# Side-chain replacements at a minibinder interface with a Marinimicrobium nucleotidyltransferase-like protein

The binder covered a largely helical surface, crossed by a short loop, on a nucleotidyltransferase-like protein from Marinimicrobium. The target sequence shown may be a single domain of that protein. All structures were computer models, and every effect on binding was a prediction made by scoring them, not a measurement.

Target sequence: MTNNDLDRLSAHLANRFPELEICALIGSRARGDAHPDSDWDFAIQWVKAPNDTWSTLTQTETLRLDLANWLSVPAEAIDLVELPTAGLAMRAAVAEEGLPLITRLPWFHFLSRTWRDLEEHYWNDVYAA

Starting binder sequence: MSEEEIEKLDPLSRHFVRGLRAVARSLKYFFPDKSPEEQIAMLKSGEILGMSPEEFAELAARRGKSAFKSDEEFEEIFREFLEE

This is the structural model for those sequences.
Amino acid sequence: MTNNDLDRLSAHLANRFPELEICALIGSRARGDAHPDSDWDFAIQWVKAPNDTWSTLTQTETLRLDLANWLSVPAEAIDLVELPTAGLAMRAAVAEEGLPLITRLPWFHFLSRTWRDLEEHYWNDVYAA
Amino acid sequence: MSEEEIEKLDPLSRHFVRGLRAVARSLKYFFPDKSPEEQIAMLKSGEILGMSPEEFAELAARRGKSAFKSDEEFEEIFREFLEE
Repeated sequence: MTNNDLDRLSAHLANRFPELEICALIGSRARGDAHPDSDWDFAIQWVKAPNDTWSTLTQTETLRLDLANWLSVPAEAIDLVELPTAGLAMRAAVAEEGLPLITRLPWFHFLSRTWRDLEEHYWNDVYAA
Repeated sequence: MSEEEIEKLDPLSRHFVRGLRAVARSLKYFFPDKSPEEQIAMLKSGEILGMSPEEFAELAARRGKSAFKSDEEFEEIFREFLEE
């Protein structure tokens, strides 16, 4: 995927999904070592709505189908990681390798929070043993 | 700073340096009108990261200790990331 393609995808997502506050391309496609058959991995975060889990599930499935259509791939080729429920190792990978598409302050806040959590994790491993 | 050099760092320093590279890339993308000097100032203010300048300075000193010999080297490396 070229930089121009990423800019077009970013504009598309911002227009279609105004409640999507983080979307970052991750995985092999973000690292540049993907094969043609590689999945498309995205890390996402929706603007927090008041306690509506069903709405979140619907938004995520709608996004999966939209990305599959935009990329001309089967829906199964789209992997979405929801950052609020992701583990620390996944968050670290997203923070360090992710290519953000549609986000400003929430993305930077995600980065700083991940740094703080990594520090706490390594403190516990190094000094708690 | 090359990927090979980053890989040789201790785990916390490695995560911090890779995180700084991600911040540099994001600043270029979201604030392309800012000069590298302005982007370094934005980082060091801590505001975009949700912290005070003092909190950022403490983080950078604590996590950059293995990676950077001085504040000057920190800025030089961050500027290199901004130019990537």

The covered surface ran mainly from target Ala92 to Tyr122, with target Asp7 and Ser10 at one edge. The 84-residue binder met it with helix 2, helix 4 and the loop preceding helix 4. Every replacement was made in the binder, and residue numbers above 84 always belong to the target. Each round was compared with the baseline, the best design up to that point.

## Helix 2 and its neighbours

Round 1 introduced Val23Lys, and predicted affinity was far lower. The valine in helix 2 had rested against target Phe108 and Trp115, whereas the lysine variant could not be placed on the target with confidence. Burying a charge between these aromatic side chains was probably costly.

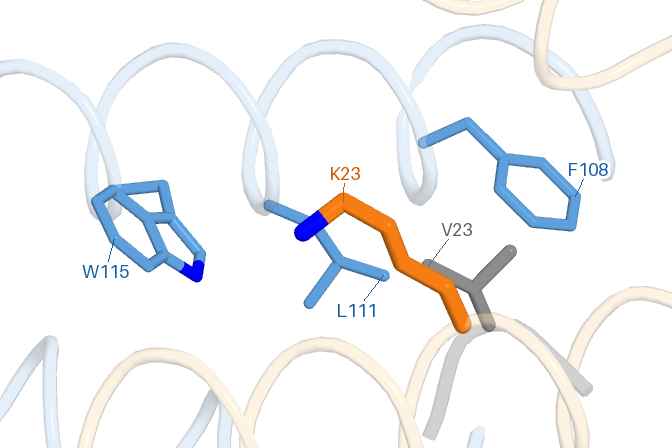
Val23Lys beside target Phe108, Leu111 and Trp115, with the old side chain in gray, the new one in orange and target residues in blue. Dashes in these pictures mark polar contacts in a single prediction; the text follows the consensus of the predictions, so the two can differ.

Round 2 combined Arg18Asn with Ala60Arg and was predicted to bind far better. Position 18 in helix 2 lay against target Glu96 as either residue, and position 60 in helix 4 made no lasting target contact. Elsewhere, binder Leu12, Leu20 and Ala22 gained contacts with Leu118, Trp115 and Glu96, respectively, while binder Arg25 lost its packing against Leu99. Helix 2 may have seated more closely, but neither replacement could be credited alone. Both entered the baseline.

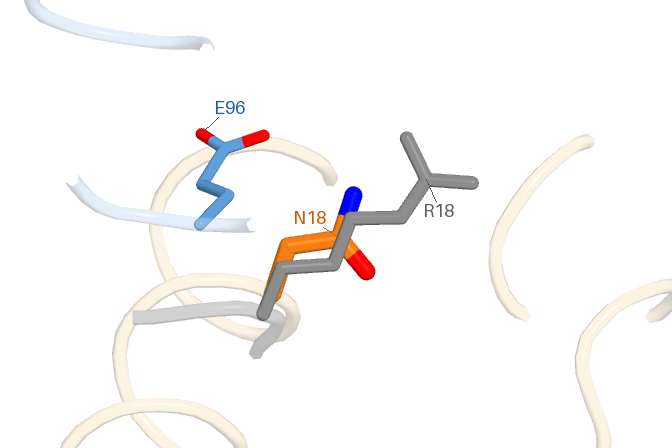
Arg18Asn next to target Glu96.

In round 3, Leu49Tyr was far inferior by the score. The loop leucine had contacted target Ser112 and Trp115, with its backbone hydrogen-bonded to Ser112. Tyrosine kept a contact with Ser112, left Trp115 and formed hydrogen bonds with Arg113 and Arg116. The binder shifted, separating its Pro11 from Tyr122 and its Leu12 from Leu118 and Glu119. The ring apparently did not fit the leucine's site, and the new contacts did not compensate.

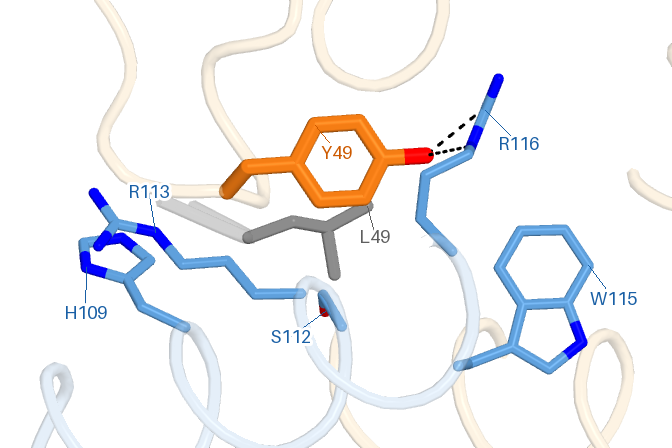
Leu49Tyr near target Ser112, Arg113, Trp115 and Arg116, with the old binder superposed on the new pose.

Leu12Lys, in round 4, was expected to hurt binding greatly. Near the start of helix 2, leucine had nestled against target Leu118, Glu119 and Tyr122; lysine only grazed Trp123 and Val126. The contact between binder Pro11 and Tyr122 disappeared, as did the hydrogen bond from binder His15 to Glu96. This end of the helix seemed to need a nonpolar anchor, despite the acidic residue nearby.

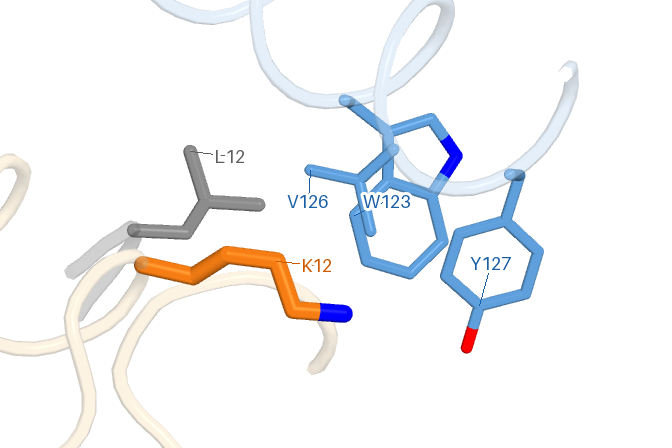
Leu12Lys with target Trp123, Val126 and Tyr127, the old binder overlaid on the new pose.

Round 5 tested His15Asn, for which predicted affinity fell sharply. Histidine, a turn further along helix 2, had hydrogen-bonded to target Glu96 and leaned on Leu118. Asparagine touched both but made its hydrogen bond to the backbone of Ala92, and binder Leu20 lost contact with Trp115. A polar side chain was evidently not enough at this position.

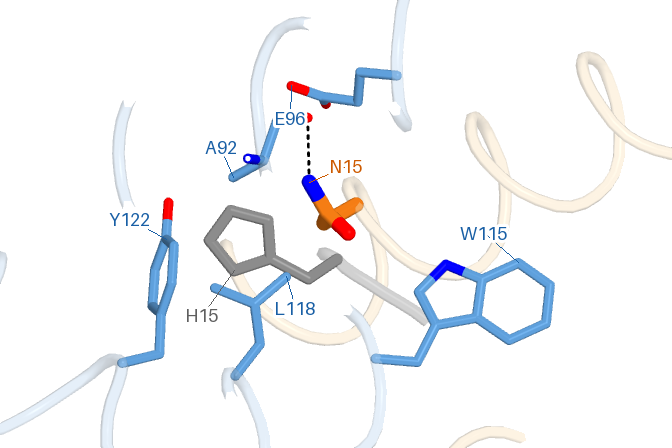
His15Asn among target Ala92, Glu96, Trp115, Leu118 and Tyr122.

His15Leu followed in round 6 and was predicted to bind far worse than the baseline. No reliable pose emerged. Leucine offered nonpolar surface but could not hydrogen-bond to target Glu96. Together, the two variants suggested that histidine suited the site by combining a ring for packing with a donor that reached the carboxylate.

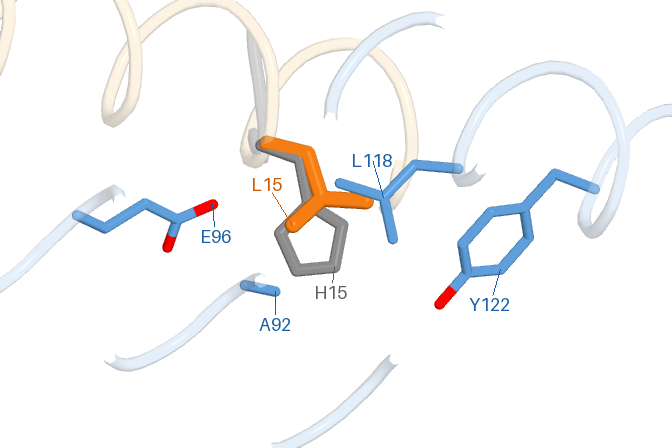
His15Leu, superposed on the earlier design's pose, with target Ala92, Glu96, Leu118 and Tyr122.

## The loop and the charged margins

In round 7, Met51Leu lowered predicted affinity. Both side chains merely brushed target Ser112 from the loop, although the variant lost a contact between binder Phe31 and Arg104. The local contacts did not explain the result.

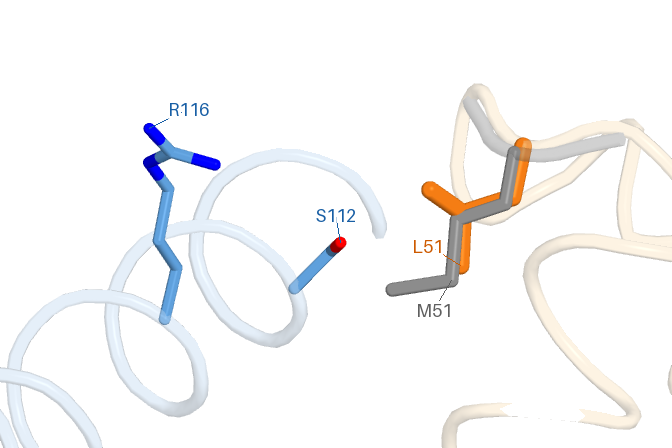
Met51Leu near target Ser112 and Arg116.

Round 8 made the replacement Arg62Glu, which was far inferior by the score. The helix 4 arginine had formed a salt bridge with target Glu119, while glutamate found no consistent partner. Binder Leu20 also came away from Trp115. The likely cause was the exchange of an attractive charge for one that Glu119 would repel.

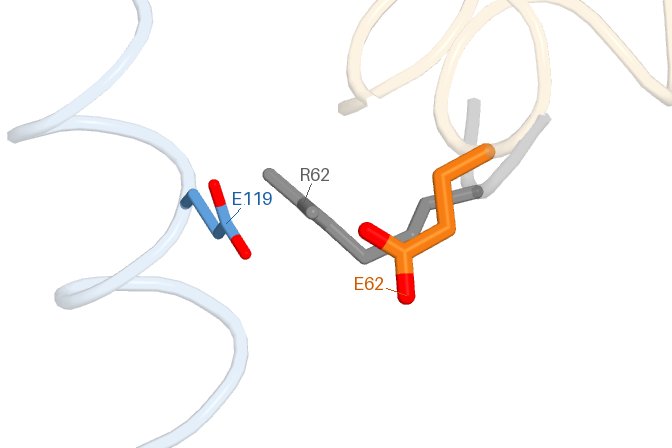
Arg62Glu opposite target Glu119.

With Arg25Glu in round 9, the binder was predicted to bind much worse. The helix 2 arginine had only skimmed target Glu96, Glu97, Gly98 and Leu99, yet the variant had no dependable binding pose. A negative charge was probably unwelcome beside these glutamates, even without close packing.

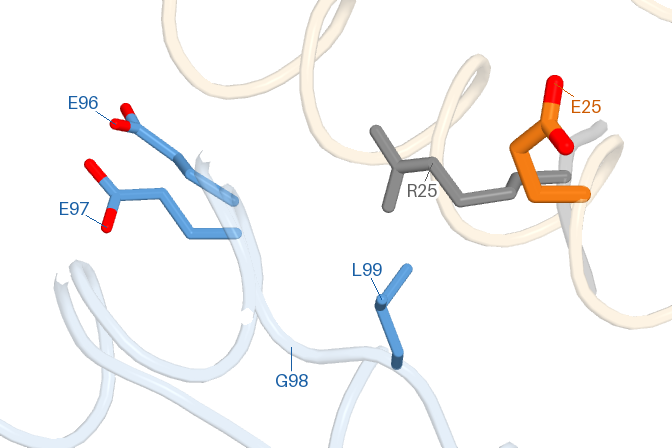
Arg25Glu alongside target Glu96, Glu97, Gly98 and Leu99.

Round 10 paired Val23Met with Ile48Glu, and the pair was expected to hurt binding. Methionine pressed against target Phe108, Leu111 and Trp115, which valine touched only lightly in this baseline. In the loop, however, glutamate gave up the isoleucine's contact with Phe108 and just reached Leu105. Neighbouring binder Leu49 traded its packing against Ser112 and Trp115 for Phe108. Disturbance of the loop may have outweighed the fuller contact at position 23, but the two effects were not separated.

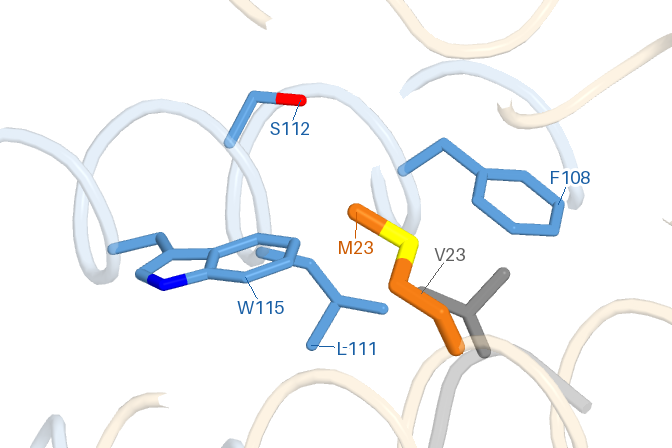
Val23Met with target Phe108, Leu111, Ser112 and Trp115.

## Helix 3 and the aromatic face

Round 11 introduced Leu43Val, and predicted affinity was higher. Neither residue made a persistent target contact from helix 3. Binder Val23 gained packing against Trp115 and binder Tyr29 against Thr103, while binder Ala22 and Phe31 lost contacts with Glu96 and Arg104, respectively. The effect was presumably indirect, perhaps through the binder's own packing. Val43 was carried forward.

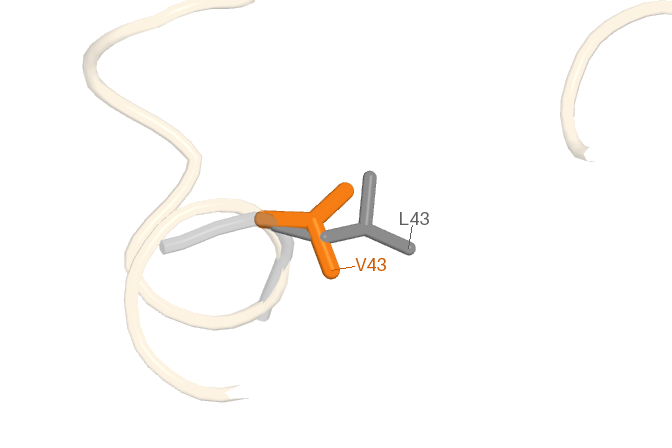
Leu43Val, with no target residue close enough to be drawn.

In round 12, Phe30Met with Leu49Ala was predicted to bind far worse. The phenylalanine at the end of helix 2 had covered target Pro100, Thr103, Trp107 and Phe108, and the leucine had covered Ser112 and Trp115. The variant could not be positioned with any certainty. Removing a ring at one site and most of a side chain at the other plausibly left too little nonpolar contact, though the share of each was unknown.

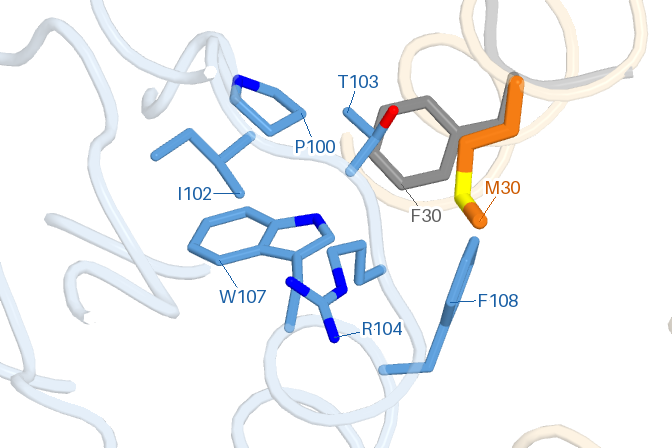
Phe30Met with target Pro100, Ile102, Thr103, Arg104, Trp107 and Phe108.

Arg63Met, in round 13, was superior by the score. The helix 4 arginine had formed a salt bridge with target Glu119. Methionine gave up that pairing but stayed against Glu119 and also reached Trp115. Binder Phe56 gained a contact with Trp115, and binder Phe30 one with Ile102. With binder Arg62 still paired to Glu119, added nonpolar cover for the tryptophan was probably worth more than another salt bridge. Met63 joined the baseline.

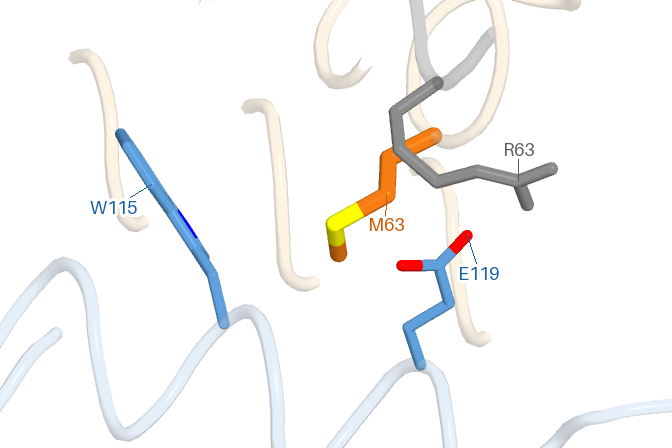
Arg63Met beside target Trp115 and Glu119.

## Around target Trp115 and Phe108

Round 14 combined Phe16Val with Arg62Glu, and predicted affinity was much lower. The helix 2 phenylalanine had lain against target Trp115, which the shorter valine scarcely reached. Glutamate replaced the salt bridge to Glu119 with a close approach of like charges, and binder Phe56 lost its contact with Trp115. Because Arg62Glu alone had been strongly unfavorable in round 8, the cost of Phe16Val could not be established.

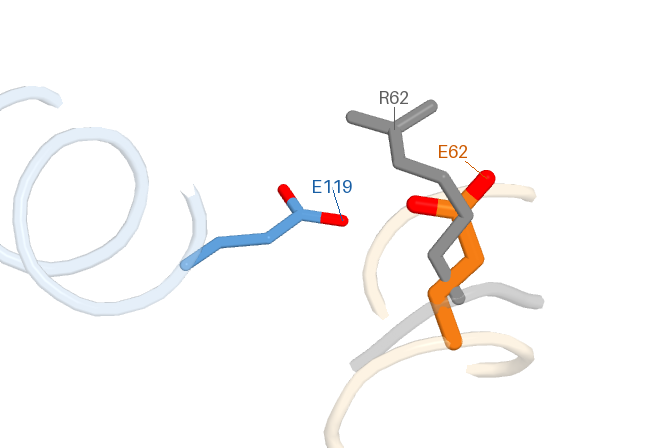
Arg62Glu facing target Glu119.

Round 15 placed Gly19Arg and Tyr29Arg in helix 2, a combination expected to hurt binding severely. Where glycine had hardly met the target, Arg19 contacted Ala92, Ala95 and Trp115, hydrogen-bonded to the Ala92 backbone and formed a salt bridge with Glu96. Tyr29 had hydrogen-bonded to target Asp7 and Ser10; Arg29 formed a salt bridge with Asp7 and hydrogen bonds with Ser10 and the Pro100 backbone. However, binder His15 lost its hydrogen bond to Glu96, and binder Pro11 and Leu12 left Tyr122 and Leu118, respectively. Bulk at position 19 may have displaced the start of the helix, although neither arginine was tested alone.

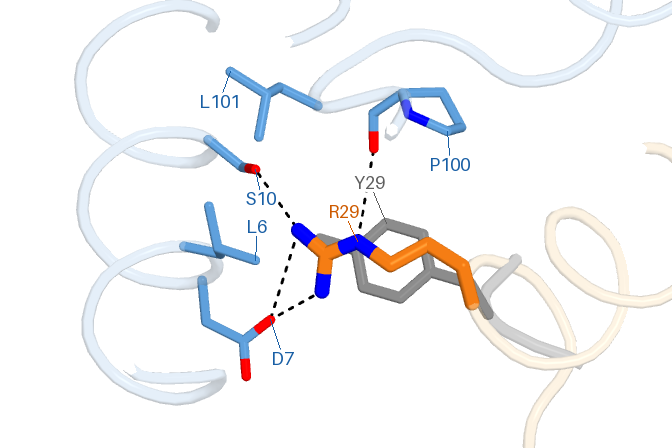
Tyr29Arg near target Asp7, Ser10 and Pro100.

In round 16, Leu20Met was far inferior by the score. Both residues contacted target Trp115 from helix 2, but in the variant binder Val23 lost Phe108 and binder Phe56 lost Trp115, while binder Leu49 gained Phe108. The branched leucine may have organized its neighbours better than the flexible methionine, though these small changes did not fully explain so large an effect.

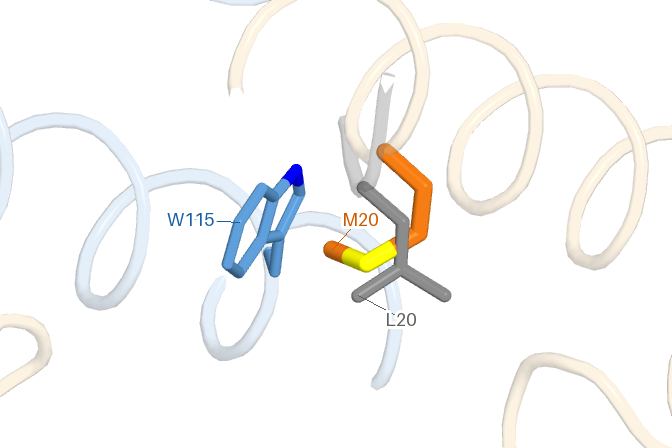
Leu20Met against target Trp115.

Phe30Gln and Ile48Phe, made together in round 17, were predicted to bind worse. Phe30 had spanned target Pro100, Ile102, Thr103, Arg104, Trp107 and Phe108, whereas glutamine kept only Thr103, to which it hydrogen-bonded. Position 48 contacted Leu105 and Phe108 as either residue. Binder Tyr29 also lost its hydrogen bond to target Ser10. Loss of the broad aromatic contact at position 30 was the likelier cause, but it was not isolated.

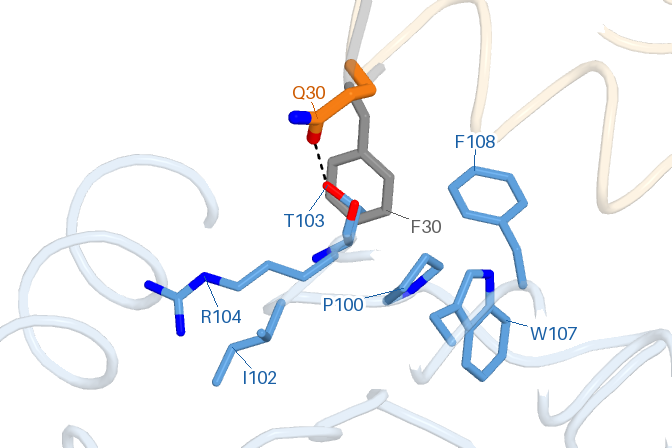
Phe30Gln with target Pro100, Ile102, Thr103, Arg104, Trp107 and Phe108.

Round 18 altered the loop with Glu47Met and Leu49Thr, and predicted affinity dropped steeply. Position 47 stayed peripheral, glancing off target His109 before and Leu105 after. Threonine preserved the backbone hydrogen bond to Ser112 but lost the leucine's packing against Ser112 and Trp115. Binder Leu27 and Phe56 also parted from Phe108 and Trp115, respectively. Although threonine was not tested alone, the tyrosine, alanine and threonine variants were all consistent with a site that preferred leucine's size and shape.

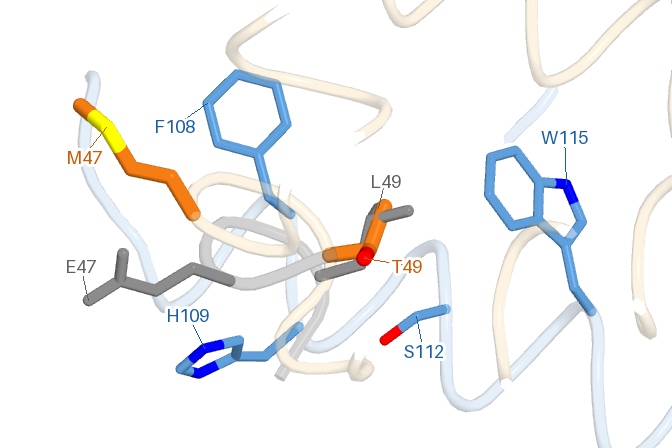
Leu49Thr and Glu47Met near target Phe108, His109, Ser112 and Trp115.

## The resulting interface

The best design was that of round 13, carrying Arg18Asn, Leu43Val, Ala60Arg and Arg63Met. It was predicted to bind far better than the starting design, and its interface was modelled with confidence.

Final binder sequence: MSEEEIEKLDPLSRHFVNGLRAVARSLKYFFPDKSPEEQIAMVKSGEILGMSPEEFAELRARMGKSAFKSDEEFEEIFREFLEE

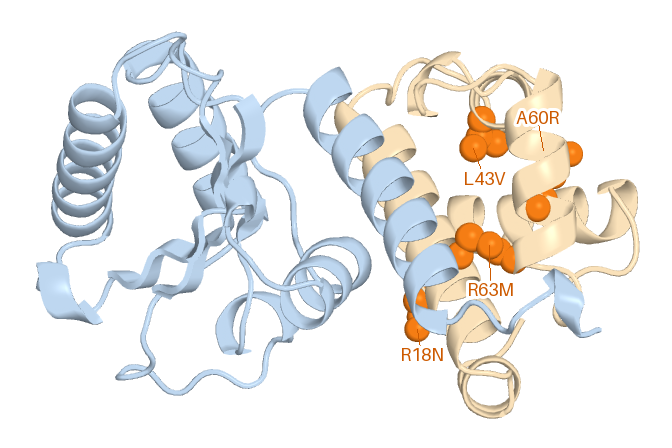
The final complex, with the target in pale blue, the binder in pale orange and side chains that differ from the start as orange spheres.

The predictions favored close nonpolar coverage of the target's aromatic residues. Binder Phe16, Leu20, Val23, Leu49, Phe56, Leu59 and Met63 surrounded Trp115, while binder Val23, Leu27, Phe30, Phe31 and Ile48 covered Phe108. Leucine was preferred at positions 20 and 49, and at position 12 against Leu118 and Tyr122. An aromatic ring at position 30 appeared useful, on evidence from paired replacements only.

At the acidic margins, the predictions favored histidine at binder position 15 for Glu96, arginine at 25 beside Glu96 and Glu97, and arginine at 62 for Glu119, with methionine at 63 reaching toward Trp115. They disfavored lysine at the nonpolar positions 12 and 23, glutamate at 25 or 62, and new polar contacts gained at the expense of the established packing along helix 2.